# Antibody mutations at a loop-rich face of a YkgJ family cysteine cluster protein

The surface this antibody Fv covered on its target, a bacterial YkgJ family cysteine cluster protein, was mostly loop, with some helix and strand. It mixed aromatic side chains, charges of both signs and exposed backbone. Every structure and binding outcome here was computed, and none was measured.

Target: MITPKLLANILESFQEKLSLCGQLVSARQCDWDCCKYTDSYILFLPGELESARALGFDTSQYNILDDQYFGGAKAVPYTMGCCVDQTLSTNAYKSLDCRLFPYWFQIENNRLLMIEGLSCPIVRNGIPIEGLRREALRIAEILSDDPDIYAFLNAGRMINYRTVTRLVPVLD

Starting Fv: VH: QITLKESGPTLVKPTQTLTLTCTFSGFSLSTEGIAVSWIRQPPGKALEWLALINSKGDKHNNPSLKSRLTVTKDTSKNQVVLTMTNMDPVDTATYYCARSEKGMYFDYWGQGTLVTVSS VL: DIQMTQSPSSLSTSVGDRVTITCRASQGIRYYLAWYQQKPGKAPKLLIYEADRLQSGVASRFSGSGSGTDFTFTISSLQPEDVATYFCQQYYTFPVTFGQGTKLEIK

Predicted structure:
């Protein structure tokens, strides 16, 4: 389960990616596949929303569709692109889902996989984000040891993603 | 060729439930990114978006009408159904179904059906 | 909800004239704006999306510009078949909302 201390440590990353997303939006080169309110959704890991609120973040930009989604939550934003460089308040929380995109994680055959969303302009256009890739791998190792997060990642299946890295088996 | 067509009653009484069917061809609601919306236009007034259902089966209703609206789909029949409860004379409007793909702007519309609510 | 205000509410002009219609959003919507044409008794037709992108099959005399809160729709040279009501629509914030329309007539 995500704790406030763990979340605060994780959130210090992602500056290069967020700046790049802002540039792509300004240039109208982003399709908002991760931030559309009608055909995308945002996942919150077990404990993520509670921890964000405990740290003083504002989570009101999210329409929570299911607050018991495999121990976490499923939501959509009220506004297109609200989780990239849009803020309705100075303390608006940007989810780990949005910060990690195009990267995510999946459990398959007791193995943690790092997966990559094919719809992201960063991926489709081959834009290098080496810092984000390294950060995603570091975060994967931290998250894979938590049984609540393992169960969450094992329950979901992502479509339109490809496997980028096969990590060590979880639970052995 | 993409087409949409609304069907259902043209006259309902106050408090009755309206059921409208959108039948479409030339696309499938199983295609990723496709959504079908219901939109109404009272005589001489602005369009009002009511509800949608997308290819994943997610449903969204206008908050101002949330409890009155139900939208369902039958992908095998290329149909979307709107149910609107507790009709009132102010609900008199032309009702359209419309398609969106990449954002919530509507590239194809049905011809519309006028629904009059009166006793 | 975001209010969309169009100006003017009606307009009468001559064939060949340049037509300009404006749309103002009650808060910033970036470029997530569409324009529609609606003829009497007919469904709306999408003309412009993303504020300035022309829909496929739409005549090049139609154009759009603007971002943020202020948007402009232009017909470079009015044709007889352009008699219609024109609407803007934002799709930045849920729920999507429409302008009240501008009725365009020929003198």
């Amino acid at each position: 389960m995500i704790t406030p201390k763990l979340l605060a440590n994780i959130l210090e990353s992602f500056q290069e990616k967020l700046s790049l997303c802002g540039q792509l939006v300004s240039a109208r080169q982003c399709d908002w596949d991760c931030c559309k309110y009608t055909d995308s959704y945002i996942l919150f890991l077990p404990g993520e929303l509670e921890s964000a609120r405990a740290l003083g973040f504002d989570t009101s930009q999210y329409n929570i569709l299911d607050d018991q989604y495999f121990g976490g939550a499923k939501a959509v934003p009220y506004t297109m692109g609200c989780c990239v460089d849009q803020t309705l308040s100075t303390n608006a929380y940007k989810s780990l889902d949005c910060r990690l995109f195009p990267y995510w994680f999946q459990i398959e055959n007791n193995r943690l996989l790092m997966i990559e969303g094919l719809s992201c302009p960063i991926v489709r256009n081959g834009i290098p984000i080496e810092g984000l890739r390294r950060e995603a791998l570091r975060i994967a190792e931290i998250l894979s040891d938590d049984p609540d997060i393992y169960a969450f990642l094992n329950a979901g299946r992502m479509i339109n993603y490809r496997t980028v890295t096969r990590l060590v088996p979880v639970l052995d | 060729q993409i087409t949409l067509k609304e069907s259902g009653p043209t006259l309902v009484k106050p408090t009755q439930t309206l059921t409208l069917t959108c039948t479409f061809s030339g696309f499938s609601l199983s295609t990723e990114g496709i959504a079908v919306s219901w939109i109404r236009q009272p005589p001489g007034k602005a369009l009002e978006w009511l509800a949608l259902i997308n290819s994943k089966g997610d449903k969204h209703n206008n908050p101002s009408l949330k409890s009155r609206l139900t939208v369902t789909k039958d992908t095998s029949k290329n149909q979307v159904v709107l149910t609107m409860t507790n009709m009132d004379p102010v609900d008199t409007a032309t009702y359209y179904c419309a398609r969106s793909e990449k954002g919530m702007y509507f590239d194809y519309w049905g011809q519309g059906t006028l629904v009059t609510v009166s006793s | 909800d975001i209010q969309m205000t169009q100006s003017p509410s009606s307009l009468s002009t001559s064939v060949g004239d340049r037509v300009t219609i404006t749309c103002r959003a009650s808060q910033g919507i970036r470029y997530y704006l569409a324009w529609y044409q609606q003829k009497p008794g007919k469904a709306p037709k999408l003309l412009i999306y993303e504020a300035d992108r022309l829909q496929s099959g739409v005549a090049s005399r139609f154009s759009g510009s603007g971002s943020g809160t202020d948007f402009t729709f232009t017909i470079s040279s009015l044709q007889p078949e352009d008699v219609a009501t024109y609407f803007c629509q934002q799709y930045y914030t849920f729920p999507v909302t429409f302008g009240q329309g501008t009725k365009l007539e020929i003198k």

Numbering is sequential along each chain. Each round was compared with the template, meaning the best design up to that point.

## Round 1: heavy-chain M104Y, light-chain Y31E

With heavy-chain M104Y and light-chain Y31E, the Fv was predicted to bind less tightly. Heavy-chain M104 had rested against target Y37 and T38, and light-chain Y31 against target R28. The mutant could not be placed reliably, so crowding by the new ring and lost packing on the arginine were only possible explanations.

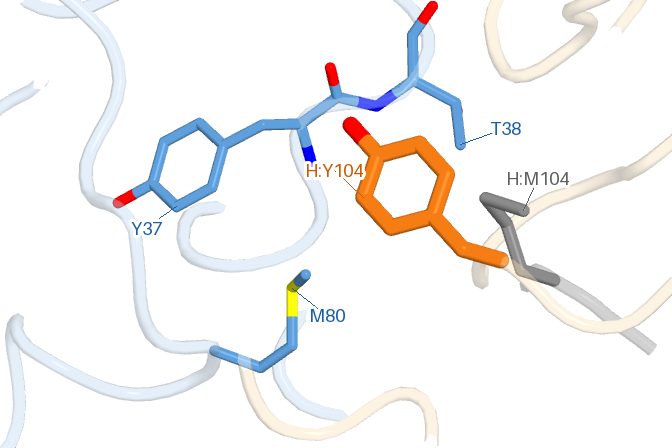
Heavy-chain M104Y near target Y37, T38 and M80, with the old side chain gray, the new one orange and target residues blue. These views use one predicted model apiece and draw its polar contacts as dashes; some don't hold up in repeat predictions, and the text doesn't count them.

## Round 2: light-chain Y92V and T93F

For light-chain Y92V and T93F, predicted binding worsened sharply. The tyrosine had lain against target T79 and paired its backbone with target M80, while the threonine hydrogen-bonded to T79. No dependable pose emerged. A branched valine next to a bulky phenylalanine may have disturbed this close backbone approach.

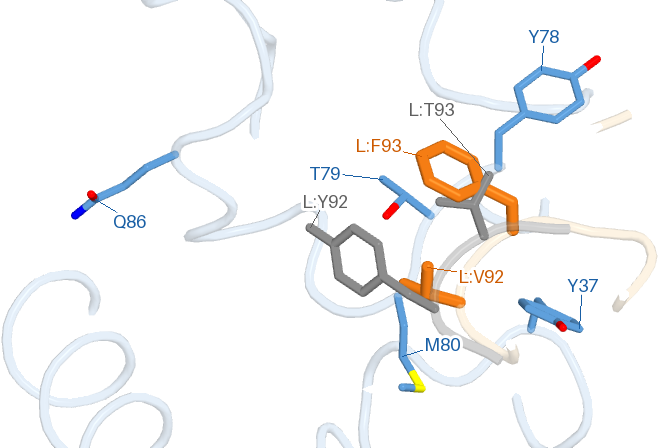
Light-chain Y92V and T93F near target Y78, T79 and M80.

## Round 3: light-chain D52I, Y91A and T93M

The Fv with light-chain D52I, Y91A and T93M was a far weaker predicted hit than the template. The original residues had supplied, respectively, a salt bridge to target R28, a backbone hydrogen bond to target Y37 and a hydrogen bond to target T79. The mutant's placement was uncertain, and no single mutation could be blamed.

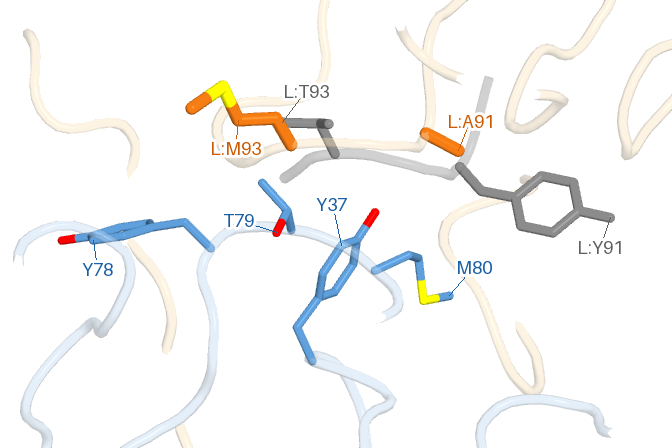
Light-chain T93M and Y91A near target Y37, Y78 and T79.

## Round 4: light-chain R53E, Y92M and F94L

After light-chain R53E, Y92M and F94L, computed affinity was about the same, and the template stayed. R53E removed a positive charge near target R28, but the glutamate hardly reached it, and light-chain E50 lost its salt bridge there. Methionine and leucine preserved the backbone bonds to target M80 and Y78 along with nearby packing, suggesting that neither position strictly required a ring.

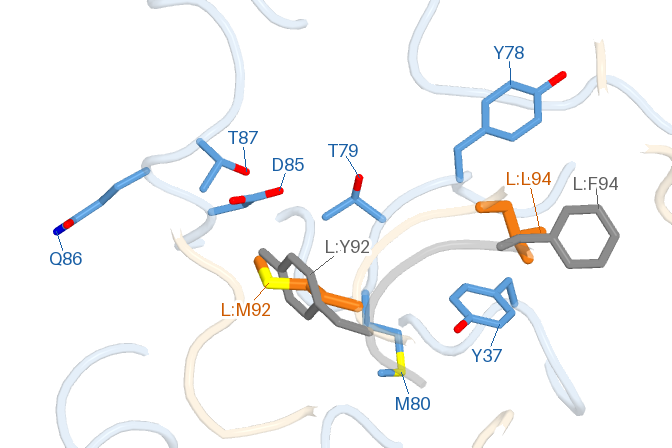
Light-chain Y92M and F94L near target Y37, Y78, T79 and M80.

## Round 5: light-chain E50W and T93L

With light-chain E50W and T93L, the modelled Fv bound less tightly. Tryptophan kept the backbone bond to target R28 but traded the salt bridge for packing on target R28, C30 and D31. Leucine touched target Y78 and T79 without threonine's hydrogen bond. Nonpolar contact apparently did not make up for the polar partners lost.

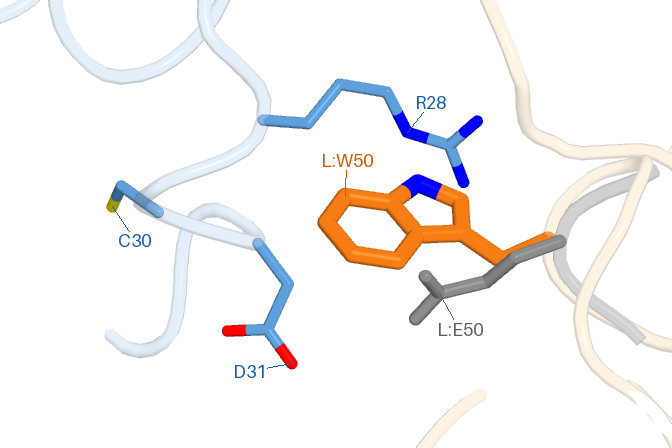
Light-chain E50W near target R28, C30 and D31.

## Round 6: heavy-chain H60I, light-chain R30Y

For heavy-chain H60I and light-chain R30Y, predicted binding improved, and both entered the template. Where arginine had touched target V25, tyrosine spread across target V25, S26 and W32, a patch suited to a broad ring. The isoleucine gave up histidine's contact with target V76 and only grazed target Y37 and N63. That made the tyrosine the likelier contributor, although it was never tested alone.

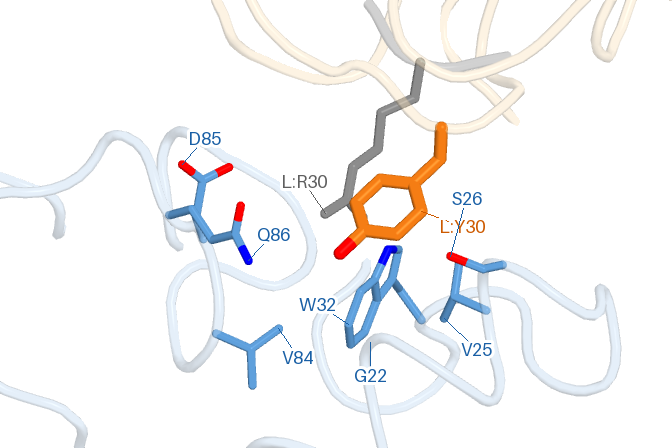
Light-chain R30Y near target V25, S26 and W32.

## Round 7: light-chain T93N and F94Y

Light-chain T93N with F94Y gave a weaker predicted hit than the new template. Asparagine still touched target T79 but lost threonine's hydrogen bonds to that residue and to the target Y78 backbone. Tyrosine added contact with target P77, while heavy-chain K56 and D58 lost hold of target Y41. Polarity alone seemed insufficient to replace the threonine.

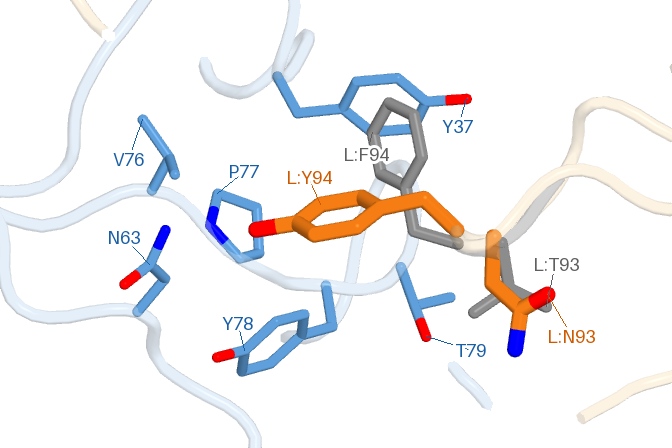
Light-chain F94Y and T93N near target Y37, P77, Y78 and T79.

## Round 8: heavy-chain D58E, light-chain Y30M and Y92M

After heavy-chain D58E with light-chain Y30M and Y92M, computed affinity diminished. The glutamate gained a salt bridge to target K74 but lost a hydrogen bond to target Y41. Light-chain M30 reached only target V25, and light-chain M92 lacked tyrosine's hydrogen bond to target D85. Since Y92M had been tolerated in round 4, the other mutations were the stronger suspects.

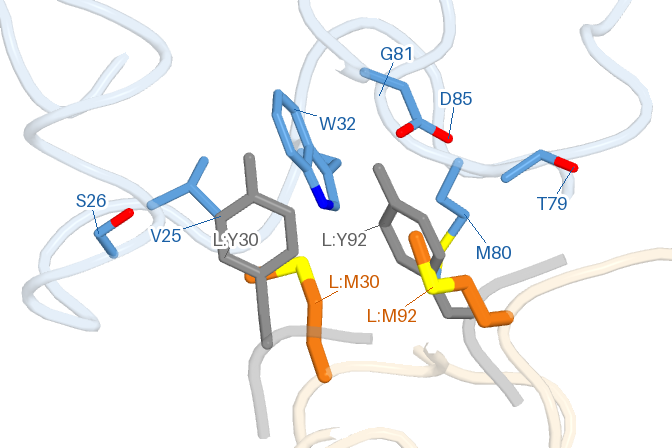
Light-chain Y92M and Y30M near target V25, W32, T79 and D85.

## Round 9: heavy-chain D58Q and G103D, light-chain Y92R

With heavy-chain D58Q and G103D plus light-chain Y92R, the Fv was predicted to bind more tightly, and it became the template. The arginine kept the backbone pairing with target M80, added a hydrogen bond to the target G81 backbone and formed a salt bridge with target D85.

Heavy-chain G103 had made no lasting contact, whereas aspartate paired with target K36, despite lying near acidic target D31. Heavy-chain Q58 stayed against target L65 but let go of target Y41. Better charge matching plausibly explained the gain, though the credit could not be divided.

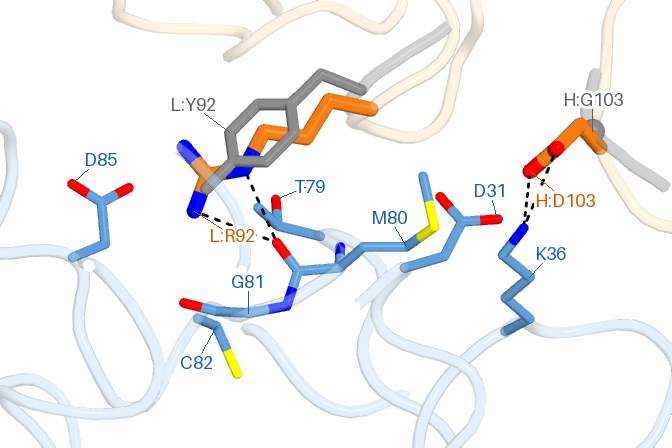
Light-chain Y92R and heavy-chain G103D near target D31, K36, G81 and D85.

## Round 10: heavy-chain M104T, light-chain R53K and F94V

For heavy-chain M104T with light-chain R53K and F94V, predicted binding held, leaving the template unchanged. Threonine hydrogen-bonded to target Y37, where methionine no longer had a stable contact, but heavy-chain K102 lost its contacts with target K36 and T38. Light-chain K53 left a positive charge beside target R28. Valine maintained phenylalanine's contacts with target Y37 and Y78, again suggesting that an aliphatic side chain could serve.

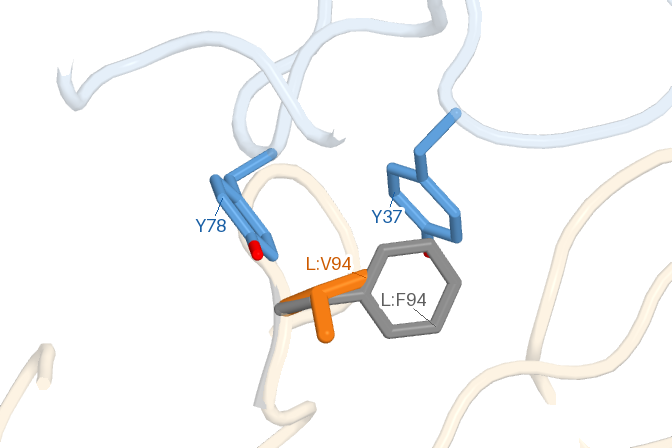
Light-chain F94V near target Y37 and Y78.

## Round 11: heavy-chain T31D, Q58D and D103N

The Fv with heavy-chain T31D, Q58D and D103N was a comparable predicted hit and was not carried forward. Heavy-chain position 31 made no consistent contact either way, and restoring heavy-chain D58 recovered the hydrogen bond to target Y41. Asparagine replaced the salt bridge with hydrogen bonds to target K36 and D31, so a neutral polar group seemed workable between those opposite charges.

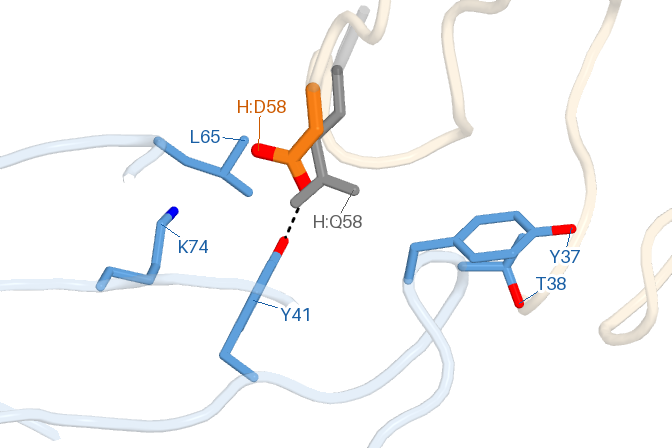
Heavy-chain Q58D near target Y41, L65 and K74.

## Round 12: heavy-chain K56L and K102N

After heavy-chain K56L and K102N, computed affinity fell. Leucine settled against target D39, which lysine had only brushed, putting a nonpolar group beside an acid. Asparagine kept the backbone bond to target T38 but lost the longer lysine's packing on target K36. Light-chain Y31 also lost contacts with target V25 and D31, so the cost may have been spread across the interface.

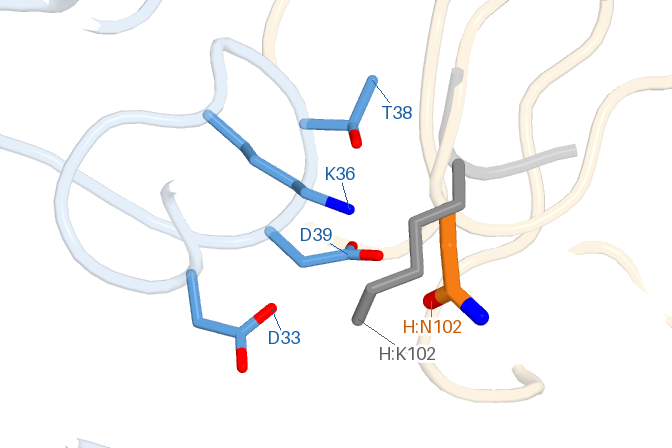
Heavy-chain K102N near target K36, T38 and D39.

## Round 13: heavy-chain M104L, light-chain Y30N and F94R

With heavy-chain M104L and light-chain Y30N and F94R, the modelled Fv bound less tightly. Leucine gained packing on target Y37 and T38, and arginine added hydrogen bonds to target N63 and the target P77 backbone. Asparagine, however, left target S26 and W32 and scarcely met V25. Losing that ring, or placing a charge among the target's tyrosines, may have outweighed the additions.

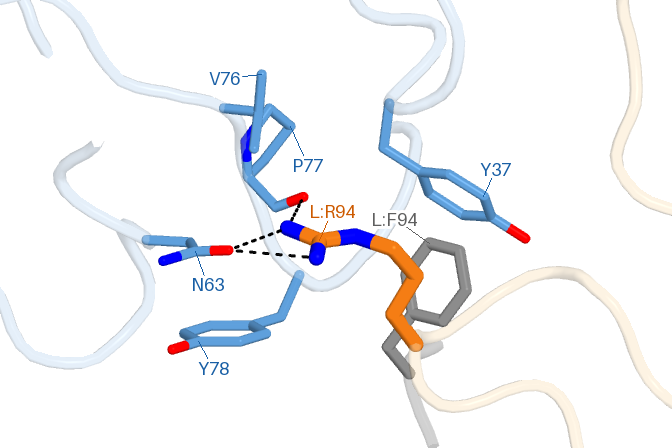
Light-chain F94R near target Y37, N63, P77 and Y78.

## Round 14: heavy-chain I60W, light-chain Y32L and E50Y

For heavy-chain I60W with light-chain Y32L and E50Y, predicted binding worsened. Tryptophan added contact with target V76. Leucine still lay against target W32 and M80 but lost the hydrogen bond to target D31. Light-chain Y50 hydrogen-bonded to target K36 and gave up the salt bridge with target R28. As in round 5, added bulk seemed a poor trade for established polar contacts.

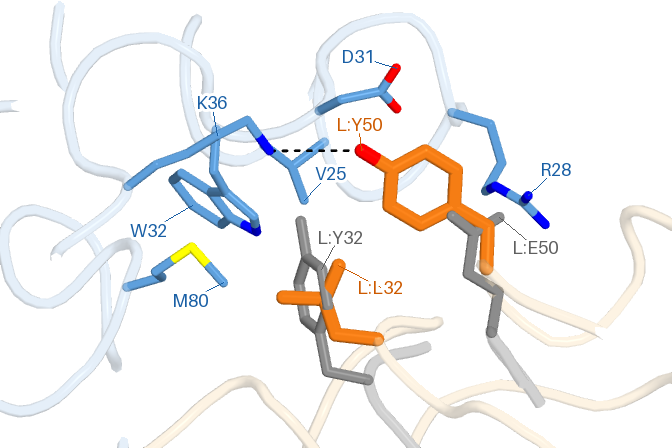
Light-chain Y32L and E50Y near target R28, D31, W32 and K36.

## The resulting design

The best design overall was the round 9 template, carrying heavy-chain D58Q, H60I and G103D with light-chain R30Y and Y92R. Its predicted binding was far better than the starting Fv's, with moderate confidence in the modelled interface.

Final Fv: VH: QITLKESGPTLVKPTQTLTLTCTFSGFSLSTEGIAVSWIRQPPGKALEWLALINSKGQKINNPSLKSRLTVTKDTSKNQVVLTMTNMDPVDTATYYCARSEKDMYFDYWGQGTLVTVSS VL: DIQMTQSPSSLSTSVGDRVTITCRASQGIYYYLAWYQQKPGKAPKLLIYEADRLQSGVASRFSGSGSGTDFTFTISSLQPEDVATYFCQQYRTFPVTFGQGTKLEIK

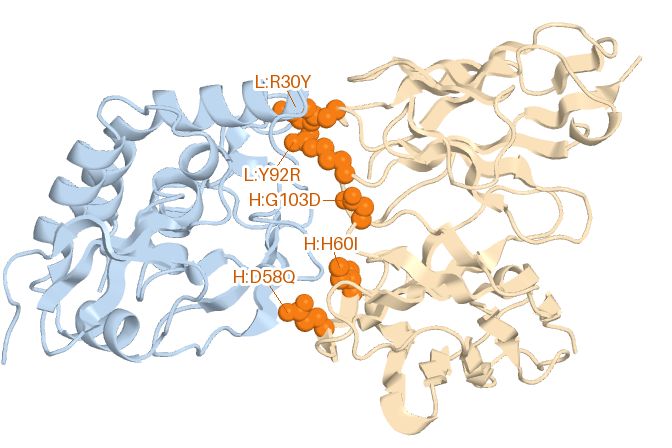
The whole final complex, with the target pale blue, the binder pale orange and side chains that differ from the start as orange spheres.

## What the predictions favored

The light chain carried much of the interface. The predictions favored tyrosine at light-chain 30 over target V25, S26 and W32, and acids at light-chain 50 and 52 beside target R28, although round 4 tolerated losing the E50 salt bridge. Along target Y78 to M80, they favored intact backbone pairing, with arginine at light-chain 92 reaching target D85, threonine at light-chain 93, and phenylalanine, leucine or valine at light-chain 94.

On the heavy chain, they favored lysine at 102 and aspartate or asparagine at 103 near target K36, isoleucine at 60 against target Y37, and glutamine or aspartate at 58 against target L65.

Because mutations always came in groups, the things to avoid were inferred from recurring patterns. Predicted binding fell in every variant that replaced light-chain T93, removed the ring of light-chain Y30, put an aromatic at light-chain 50, or put a polar or charged group at light-chain 94.